Side-chain preferences of a nanobody designed against asymmetrical bis(5'-nucleosyl)-tetraphosphatase

A loop glutamine, set between a proline and a glycine, marked the chosen site on the target, asymmetrical bis(5'-nucleosyl)-tetraphosphatase. Nearby lay several aromatic rings and two lysines. All structures and binding effects described here were computed, and however plausible, none was measured.

Target sequence: MPEIREKSCGIVLVNRGENDDSEVKFLLLHYPQGHFDFAKGHIEAGETELETAARELQEETGISEIEFYEGFREKISYQFRYEGKMIYKDVYFFIAETHETNVVLSHEHQGSGWFAYEEARKKITFDQSRKVLEKAHEYLVK

Starting nanobody sequence: EVQLVESGGGVVQPGGSLRLSCVASRILVSERLIAWYRQTPGNQRDWLATIFSDGRTNYADSVKGRFTVSRDNAKNTVYLQMNSLRPEDTALYYCRDEEIEYWGQGTLVTVSS

Computed backbone of the complex, before any changes:
Amino acid sequence: MPEIREKSCGIVLVNRGENDDSEVKFLLLHYPQGHFDFAKGHIEAGETELETAARELQEETGISEIEFYEGFREKISYQFRYEGKMIYKDVYFFIAETHETNVVLSHEHQGSGWFAYEEARKKITFDQSRKVLEKAHEYLVK
Amino acid sequence: EVQLVESGGGVVQPGGSLRLSCVASRILVSERLIAWYRQTPGNQRDWLATIFSDGRTNYADSVKGRFTVSRDNAKNTVYLQMNSLRPEDTALYYCRDEEIEYWGQGTLVTVSS
């Protein structure tokens, strides 16, 4: 049976603050369509997963000074049928840290915010993305 | 398994109205975030309107006041009611599940005299 596989990569981007053991903040984008989610996008030919994640972050937010954490790679999967073909869509998320907190969004009606874990958890629209946030938080508090 | 099918496009004069339908299978529209987009040749697809699972709606400034998104859960269908149509509304119209990011084939709307 013919299968089509689509792959995207995204980033759970954090900022740890500089002083006073500041609470970790997570970047969420408020998409024009109305939902809150992480930056992500389709892998392009010749890219690694980390290159994809970094490129999509830069395109959506202008942030380029990041450091990926090792050992975190979480997958969201969907499958659906289109015109007699099975399409498998995977999105892989990584964790990265930035000290660059100023976001320059790609659209004038777009928004963003840095949220502490509990606020981020409440704002994320999709359950699967919320699970990624929860796993990222577990990773970070180890 | 998931399928969204757009229909209801056609030719209409300026000032006219059309209602587009987006019929879903294998998912419940009442549990999804569904949005409408349109595309003209050579351009990116533009977001128009969203209906959330809780029934809230959101609109692009370009169509606010003229377009209304709604749904009929019994028919598993999301609608886009388009009023006061203008020639610049001519486009291929798509509905989309915003989590899966699935695109259908679209339905053509032509606004011309």

Residues were numbered sequentially along each chain, without an antibody numbering scheme. In the starting model, the target's Gln33 was surrounded by the binder's framework residues Tyr37 and Trp47, Thr50 of CDR2 and Glu98 of CDR3. The binder's Glu99 through Tyr102, also in CDR3, met the target's aromatic residues and lysines. Each trial was built on and compared with the reference, the best design up to that point.

In trial 1, with N58T, E99P and E101L present, predicted binding appeared greatly diminished. No reliable pose emerged. The binder's Asn58 in CDR2 had only grazed the target, but Glu99 had hydrogen-bonded to the target's Tyr78, and Glu101 had formed salt bridges with its Lys40 and Lys89. Proline and leucine can supply neither interaction, which probably contributed.

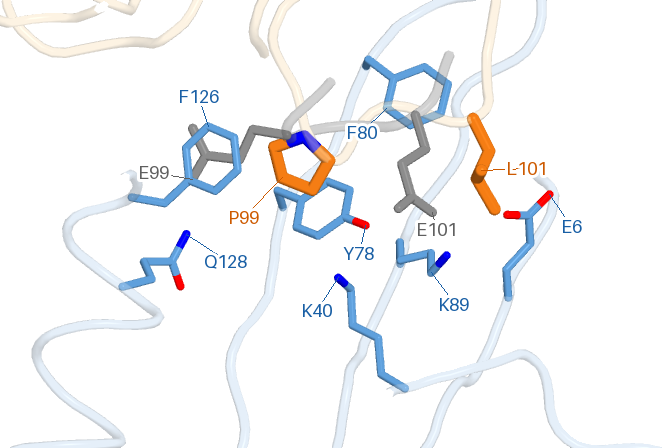
E99P and E101L near target Lys40, Tyr78 and Lys89, with old side chains gray, new ones orange and target residues blue. The close-ups each come from a single predicted structure, whose polar contacts are dashed; the text goes by what most predictions agree on, which may be fewer bonds.

In trial 2, the calculations suggested that F52R and E98K severely compromised binding. The binder's Phe52 in CDR2 had rested on the target's Gly34, and Glu98 on its Gln33. The variant had no dependable pose, so contacts offered no explanation, although added positive charge may have suited a lysine-bearing site poorly.

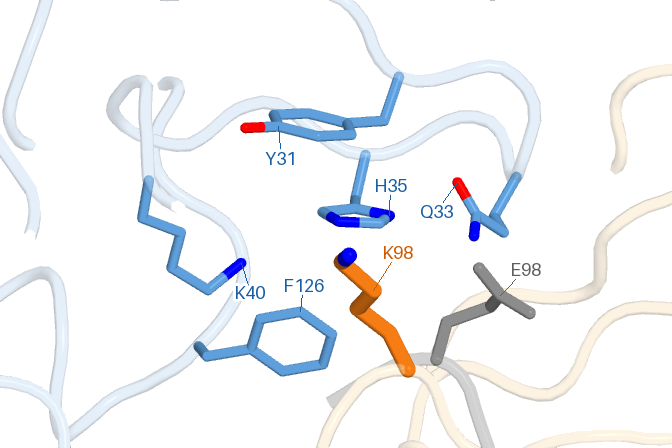
E98K with target Gln33, His35 and Lys40.

For L33V and Y102F, in trial 3, the model indicated improved binding. In CDR1, the shorter Val33 kept contact with the target's Phe126 but lost His35, which the binder's Phe52 now reached. Phe102 lay against the target's Phe80 and Tyr82 as tyrosine had, suggesting that the hydroxyl was dispensable. The binder's Glu1 also gained packing on Tyr82 and a hydrogen bond to the backbone of the target's Glu83. Neither replacement could be credited alone, and both entered the reference.

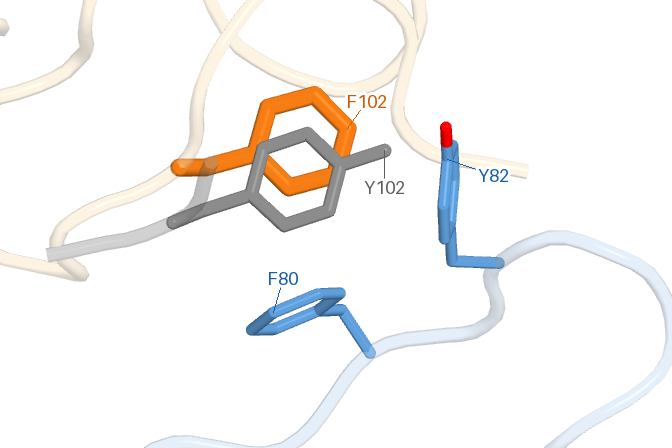
Y102F with target Phe80 and Tyr82.

Under N58Y and E99N, in trial 4, the computed affinity moved downward. The larger Tyr58 turned glancing contacts into packing against the target's Gln33, Gly34 and Gln110. Asn99 still touched the target's Phe126 but, being shorter than glutamate, no longer packed on or hydrogen-bonded to Tyr78. That loss may have outweighed the added surface, and the reference stood.

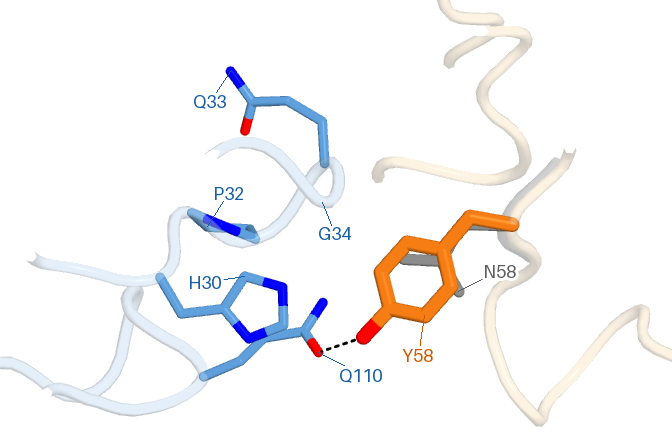
N58Y with target Gln33, Gly34 and Gln110.

Trial 5 combined E98V, E99N and F102V, and the predicted hold on the target was far looser. The replacements removed two acidic groups and a ring from CDR3, where they had met the target's Gln33, Tyr78, Phe126, Phe80 and Tyr82. Without a credible pose, their effects could not be separated.

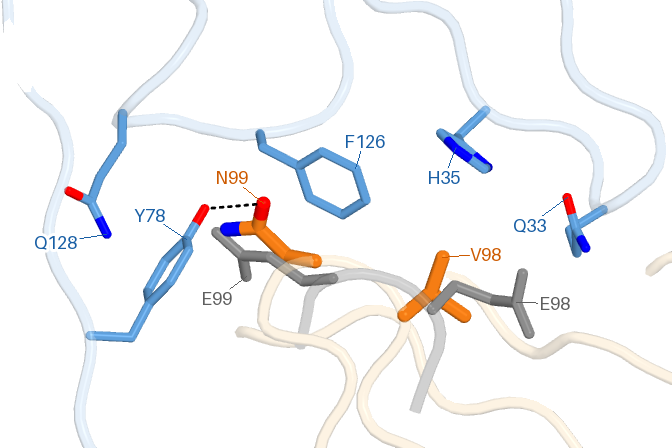
E99N and E98V with target Gln33, Tyr78 and Phe126.

Introduced in trial 6, F52Y, E99P and F102V gave a predicted affinity that was badly compromised. No pose could be trusted. Tyrosine added a hydroxyl to a ring that had lain on the target's Gly34, His35 and Thr125. Proline removed the partner of the target's Tyr78 and constrained the CDR3 backbone, while valine offered its Phe80 and Tyr82 less surface.

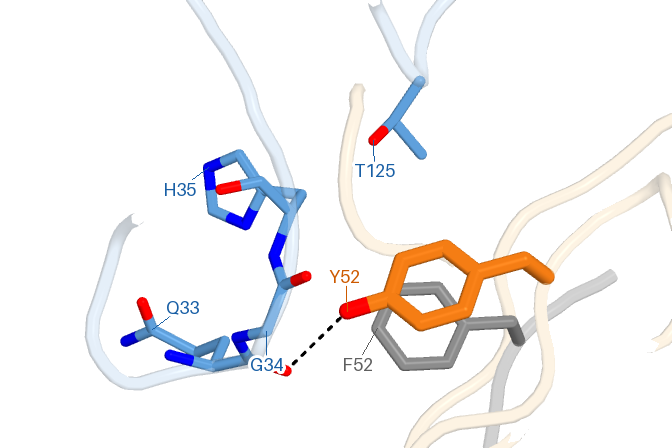
F52Y with target Gly34, His35 and Thr125.

In the presence of T50R and E99K, in trial 7, modelled binding appeared much weaker. The binder took a different pose, in which neither new residue made steady contact. Thr50 had hydrogen-bonded to the backbone of the target's Gln33, and Glu99 to its Tyr78. Arginine may have been too long for the first position, and lysine reversed the charge at the second.

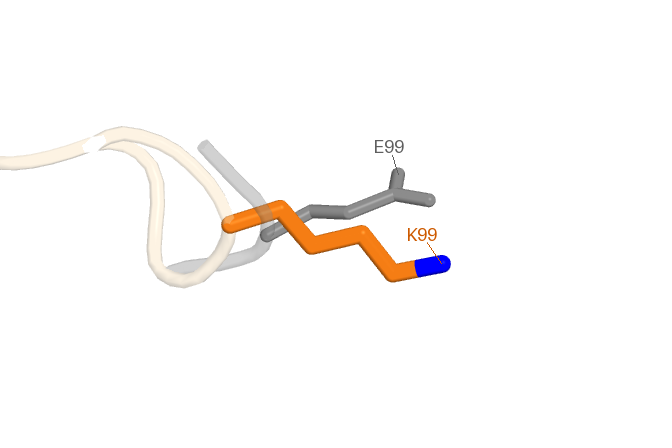
E99K, with the reference superimposed on the variant's pose and no target residues drawn.

By the calculations for trial 8, N58E, E98D and E99Q sharply reduced binding. The complex could not be modelled with confidence. Glu58 put a charge where asparagine had brushed the target's Gln33 loop, Asp98 shortened a side chain touching that glutamine, and Gln99 neutralized the partner of its Tyr78. Even these conservative replacements were apparently not tolerated together.

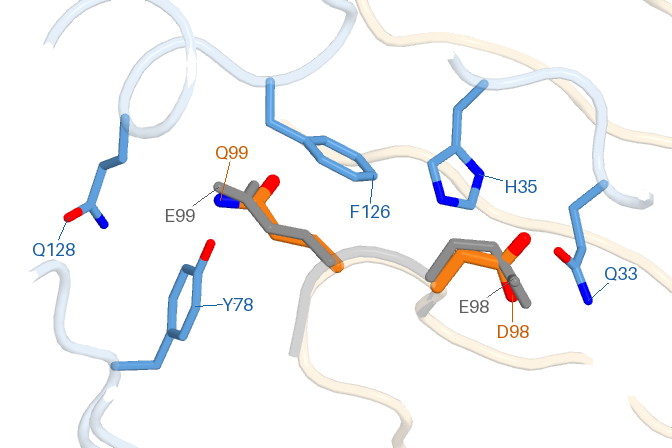
E99Q and E98D with target Gln33, Tyr78 and Phe126.

For E101G and F102Y, in trial 9, the model indicated heavily impaired binding. Glu101 had formed a salt bridge with the target's Lys40 and a backbone hydrogen bond to its Lys89, and glycine kept neither. Tyr102 still packed on the target's Phe80 and Tyr82, while the binder's Glu1 shifted from Tyr82 and Glu83 to Phe80 and Met86. Since the starting design had accommodated Tyr102, the flexible, uncharged glycine was the likelier cause.

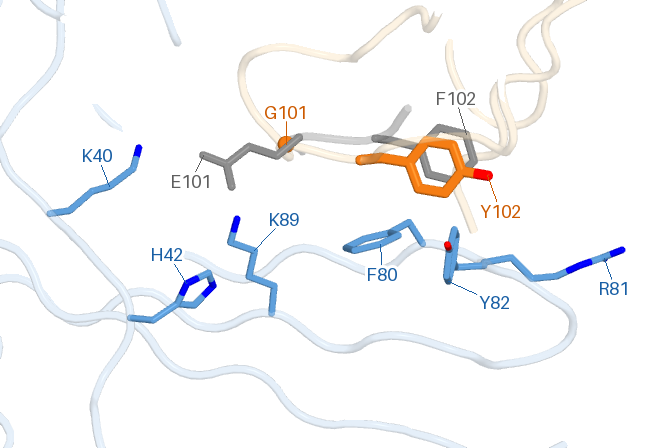
F102Y and E101G with target Lys40, Phe80, Tyr82 and Lys89.

Under V33Y and F52D, in trial 10, the expected affinity fell. The binder's Tyr33 extended beyond the target's Phe126 to His35 and Thr125, but Asp52 lost the phenylalanine's contacts with Gly34, His35 and Thr125. A short, charged side chain was probably a poor cover for this patch, and the gain in CDR1 apparently did not compensate.

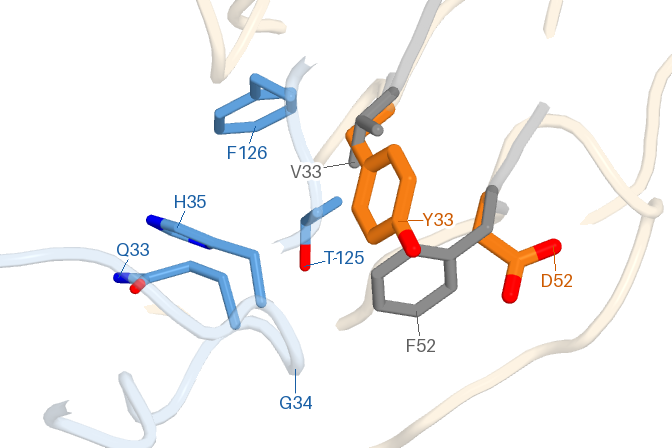
V33Y and F52D with target Gly34, His35, Thr125 and Phe126.

Trial 11 made the replacements T50S and I100T, and the computed grip was much looser. Ser50 preserved the hydrogen bond to the backbone of the target's Gln33. Thr100 still touched the target's Tyr78 but lost isoleucine's packing on Phe80 and its backbone hydrogen bond to Lys89. The binder's Glu1 and Val2 also left Tyr82, Glu83 and Phe80. These losses pointed to position 100, where a smaller, more polar residue may have failed to anchor CDR3.

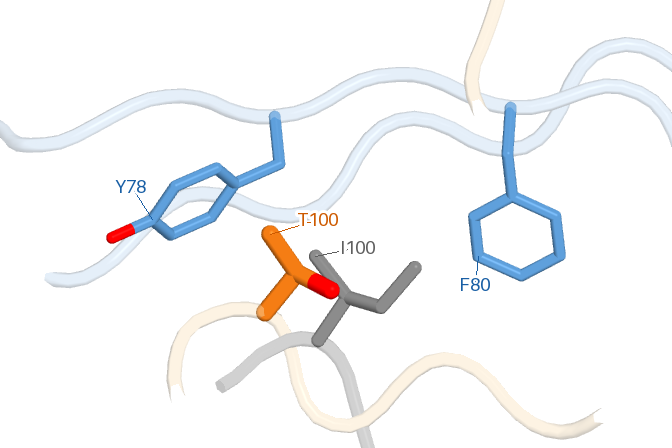
I100T with target Tyr78 and Phe80.

Introduced in trial 12, F52Y, N58Q and I100F gave a greatly reduced predicted affinity. No convincing pose was found. The first two enlarged CDR2 side chains beside the target's Gln33 and Gly34. The third put a rigid ring where isoleucine had fitted against its Tyr78 and Phe80, so crowding was possible but unconfirmed.

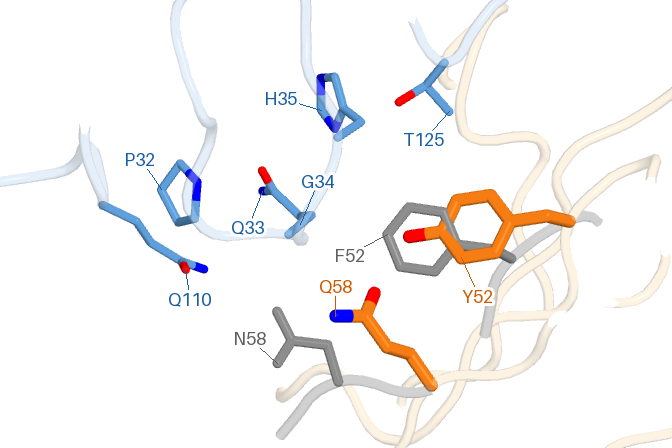
F52Y and N58Q with target Gln33, Gly34 and His35.

With F52H, E99V and F102W present, in trial 13, predicted binding appeared severely diminished. The pose was too uncertain to interpret. Histidine made the ring over the target's Gly34 more polar, valine could not hydrogen-bond to its Tyr78, and tryptophan added bulk against its Phe80 and Tyr82.

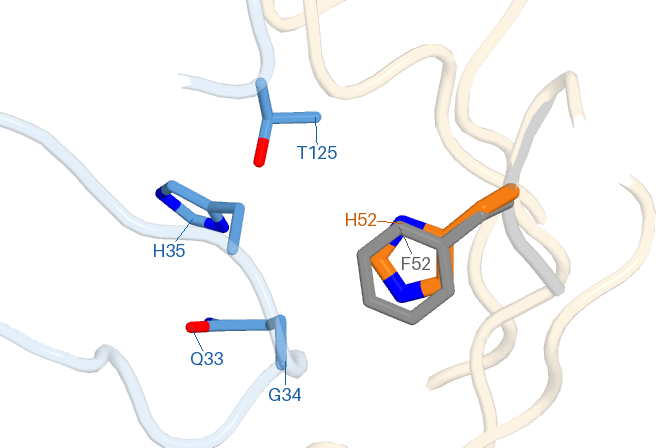
F52H with target Gly34, His35 and Thr125.

In trial 14, the calculations suggested that F52L and F102I boosted binding. Leu52 kept only the contact with the target's Gly34, and Ile102 still packed on its Phe80 and Tyr82, so neither contact required a ring. The binder's Thr50 regained packing on Gln33. Its Glu101 switched salt bridges from the target's Lys40 to Lys89, lost its backbone hydrogen bond and approached the like-charged Glu6. These mixed changes did not clearly explain the gain. Both replacements were carried forward.

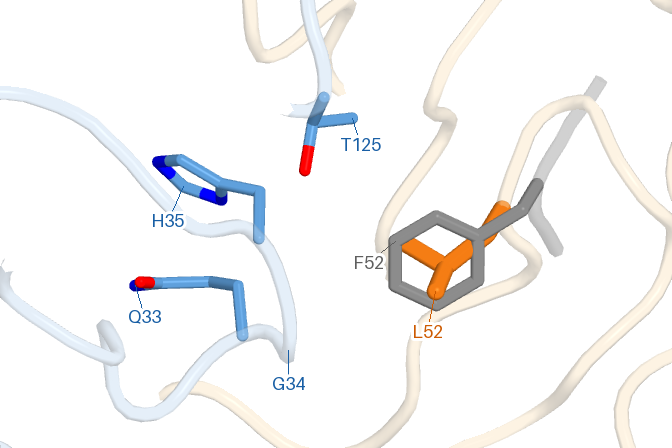
F52L with target Gly34, His35 and Thr125.

For L52Y and I100K, in trial 15, the model indicated far poorer binding. It yielded no reliable pose. Tyrosine replaced the leucine on the target's Gly34, and lysine placed a positive charge where isoleucine had met its Tyr78 and Phe80. Burying that charge near the target's Lys89 would probably have been costly.

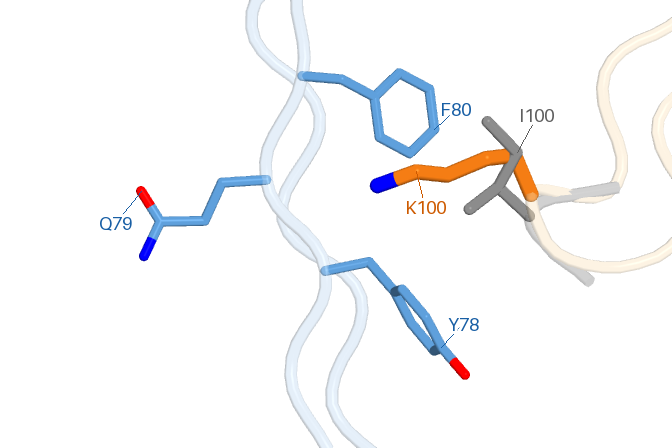
I100K with target Tyr78 and Phe80, the variant superimposed on the reference pose.

Under L52Y, E101K and I102V, in trial 16, the computed affinity dropped steeply. Again the pose was unresolved. Lys101 would have faced the target's Lys89, the glutamate's former partner, making repulsion plausible. Tyr52 at the target's Gly34 and the smaller Val102 at its Phe80 and Tyr82 may also have contributed.

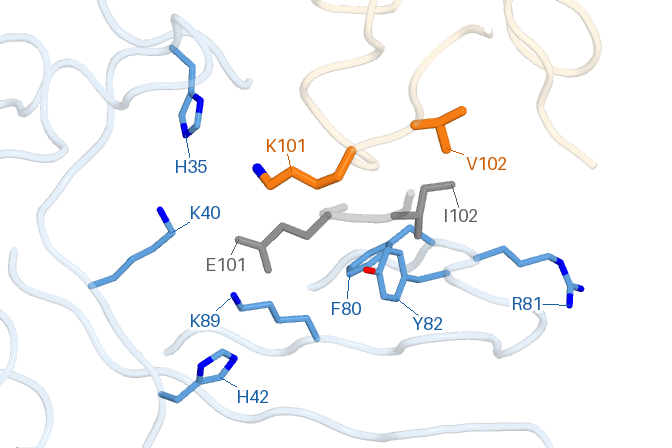
E101K and I102V with target Lys40, Phe80, Tyr82 and Lys89.

Trial 17 combined V33L, T50A and I102F, and the predicted hold was tighter. The binder's Leu33 reached the target's Gln33 and His35 as well as Phe126. Ala50 gave up the hydrogen bond to the Gln33 backbone but kept its packing, and the binder's Asn58 now packed on that glutamine too. Phe102 retained the target's Phe80 and Tyr82, while Glu101 returned its salt bridge to Lys40 and recovered its backbone bond to Lys89. Broader packing may have explained the gain, though no replacement was isolated. All three were kept.

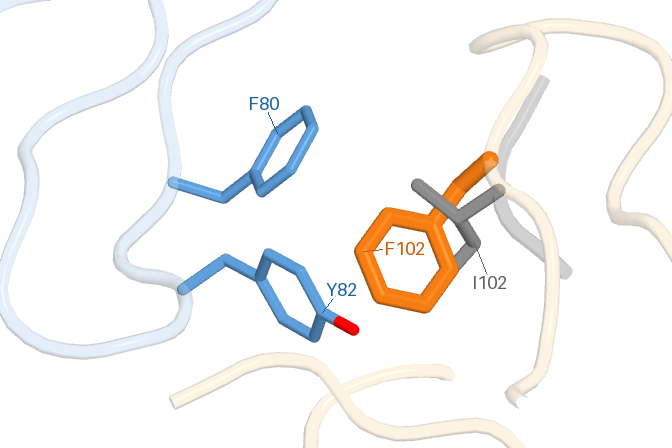
I102F with target Phe80 and Tyr82.

This design was the best overall and was predicted to bind far better than the start, with a confidently modelled interface. Its net replacements were T50A, F52L and Y102F, and its Asn58 supplied a hydrogen bond to the backbone of the target's Gln33.

Final nanobody sequence: EVQLVESGGGVVQPGGSLRLSCVASRILVSERLIAWYRQTPGNQRDWLAAILSDGRTNYADSVKGRFTVSRDNAKNTVYLQMNSLRPEDTALYYCRDEEIEFWGQGTLVTVSS

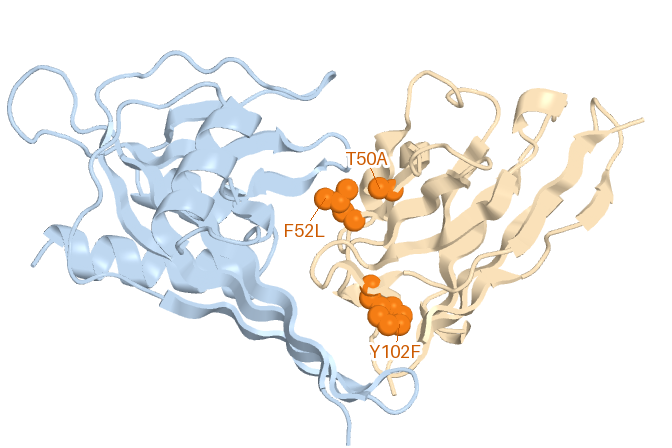
The whole final complex, with the target pale blue, the binder pale orange and side chains differing from the start as orange spheres.

The predictions favored a binder whose CDR3 carried Glu99 for the target's Tyr78, Ile100 against Tyr78 and Phe80, and Glu101 for Lys40 or Lys89. Every variant altering one of these three fared worse, although always alongside other replacements. At binder position 102, phenylalanine or isoleucine suited the target's Phe80 and Tyr82.

Around the target's Gln33, the favored arrangement was the binder's Tyr37, Trp47, Asn58 and Glu98, with a small residue at position 50. Leucine or valine at binder position 33 covered the target's Phe126, and leucine or phenylalanine at 52 covered its Gly34. With the same caution about combined replacements, the predictions argued against added positive charge, polar groups at position 52, proline or glycine in this stretch of CDR3, and valine or tryptophan at position 102.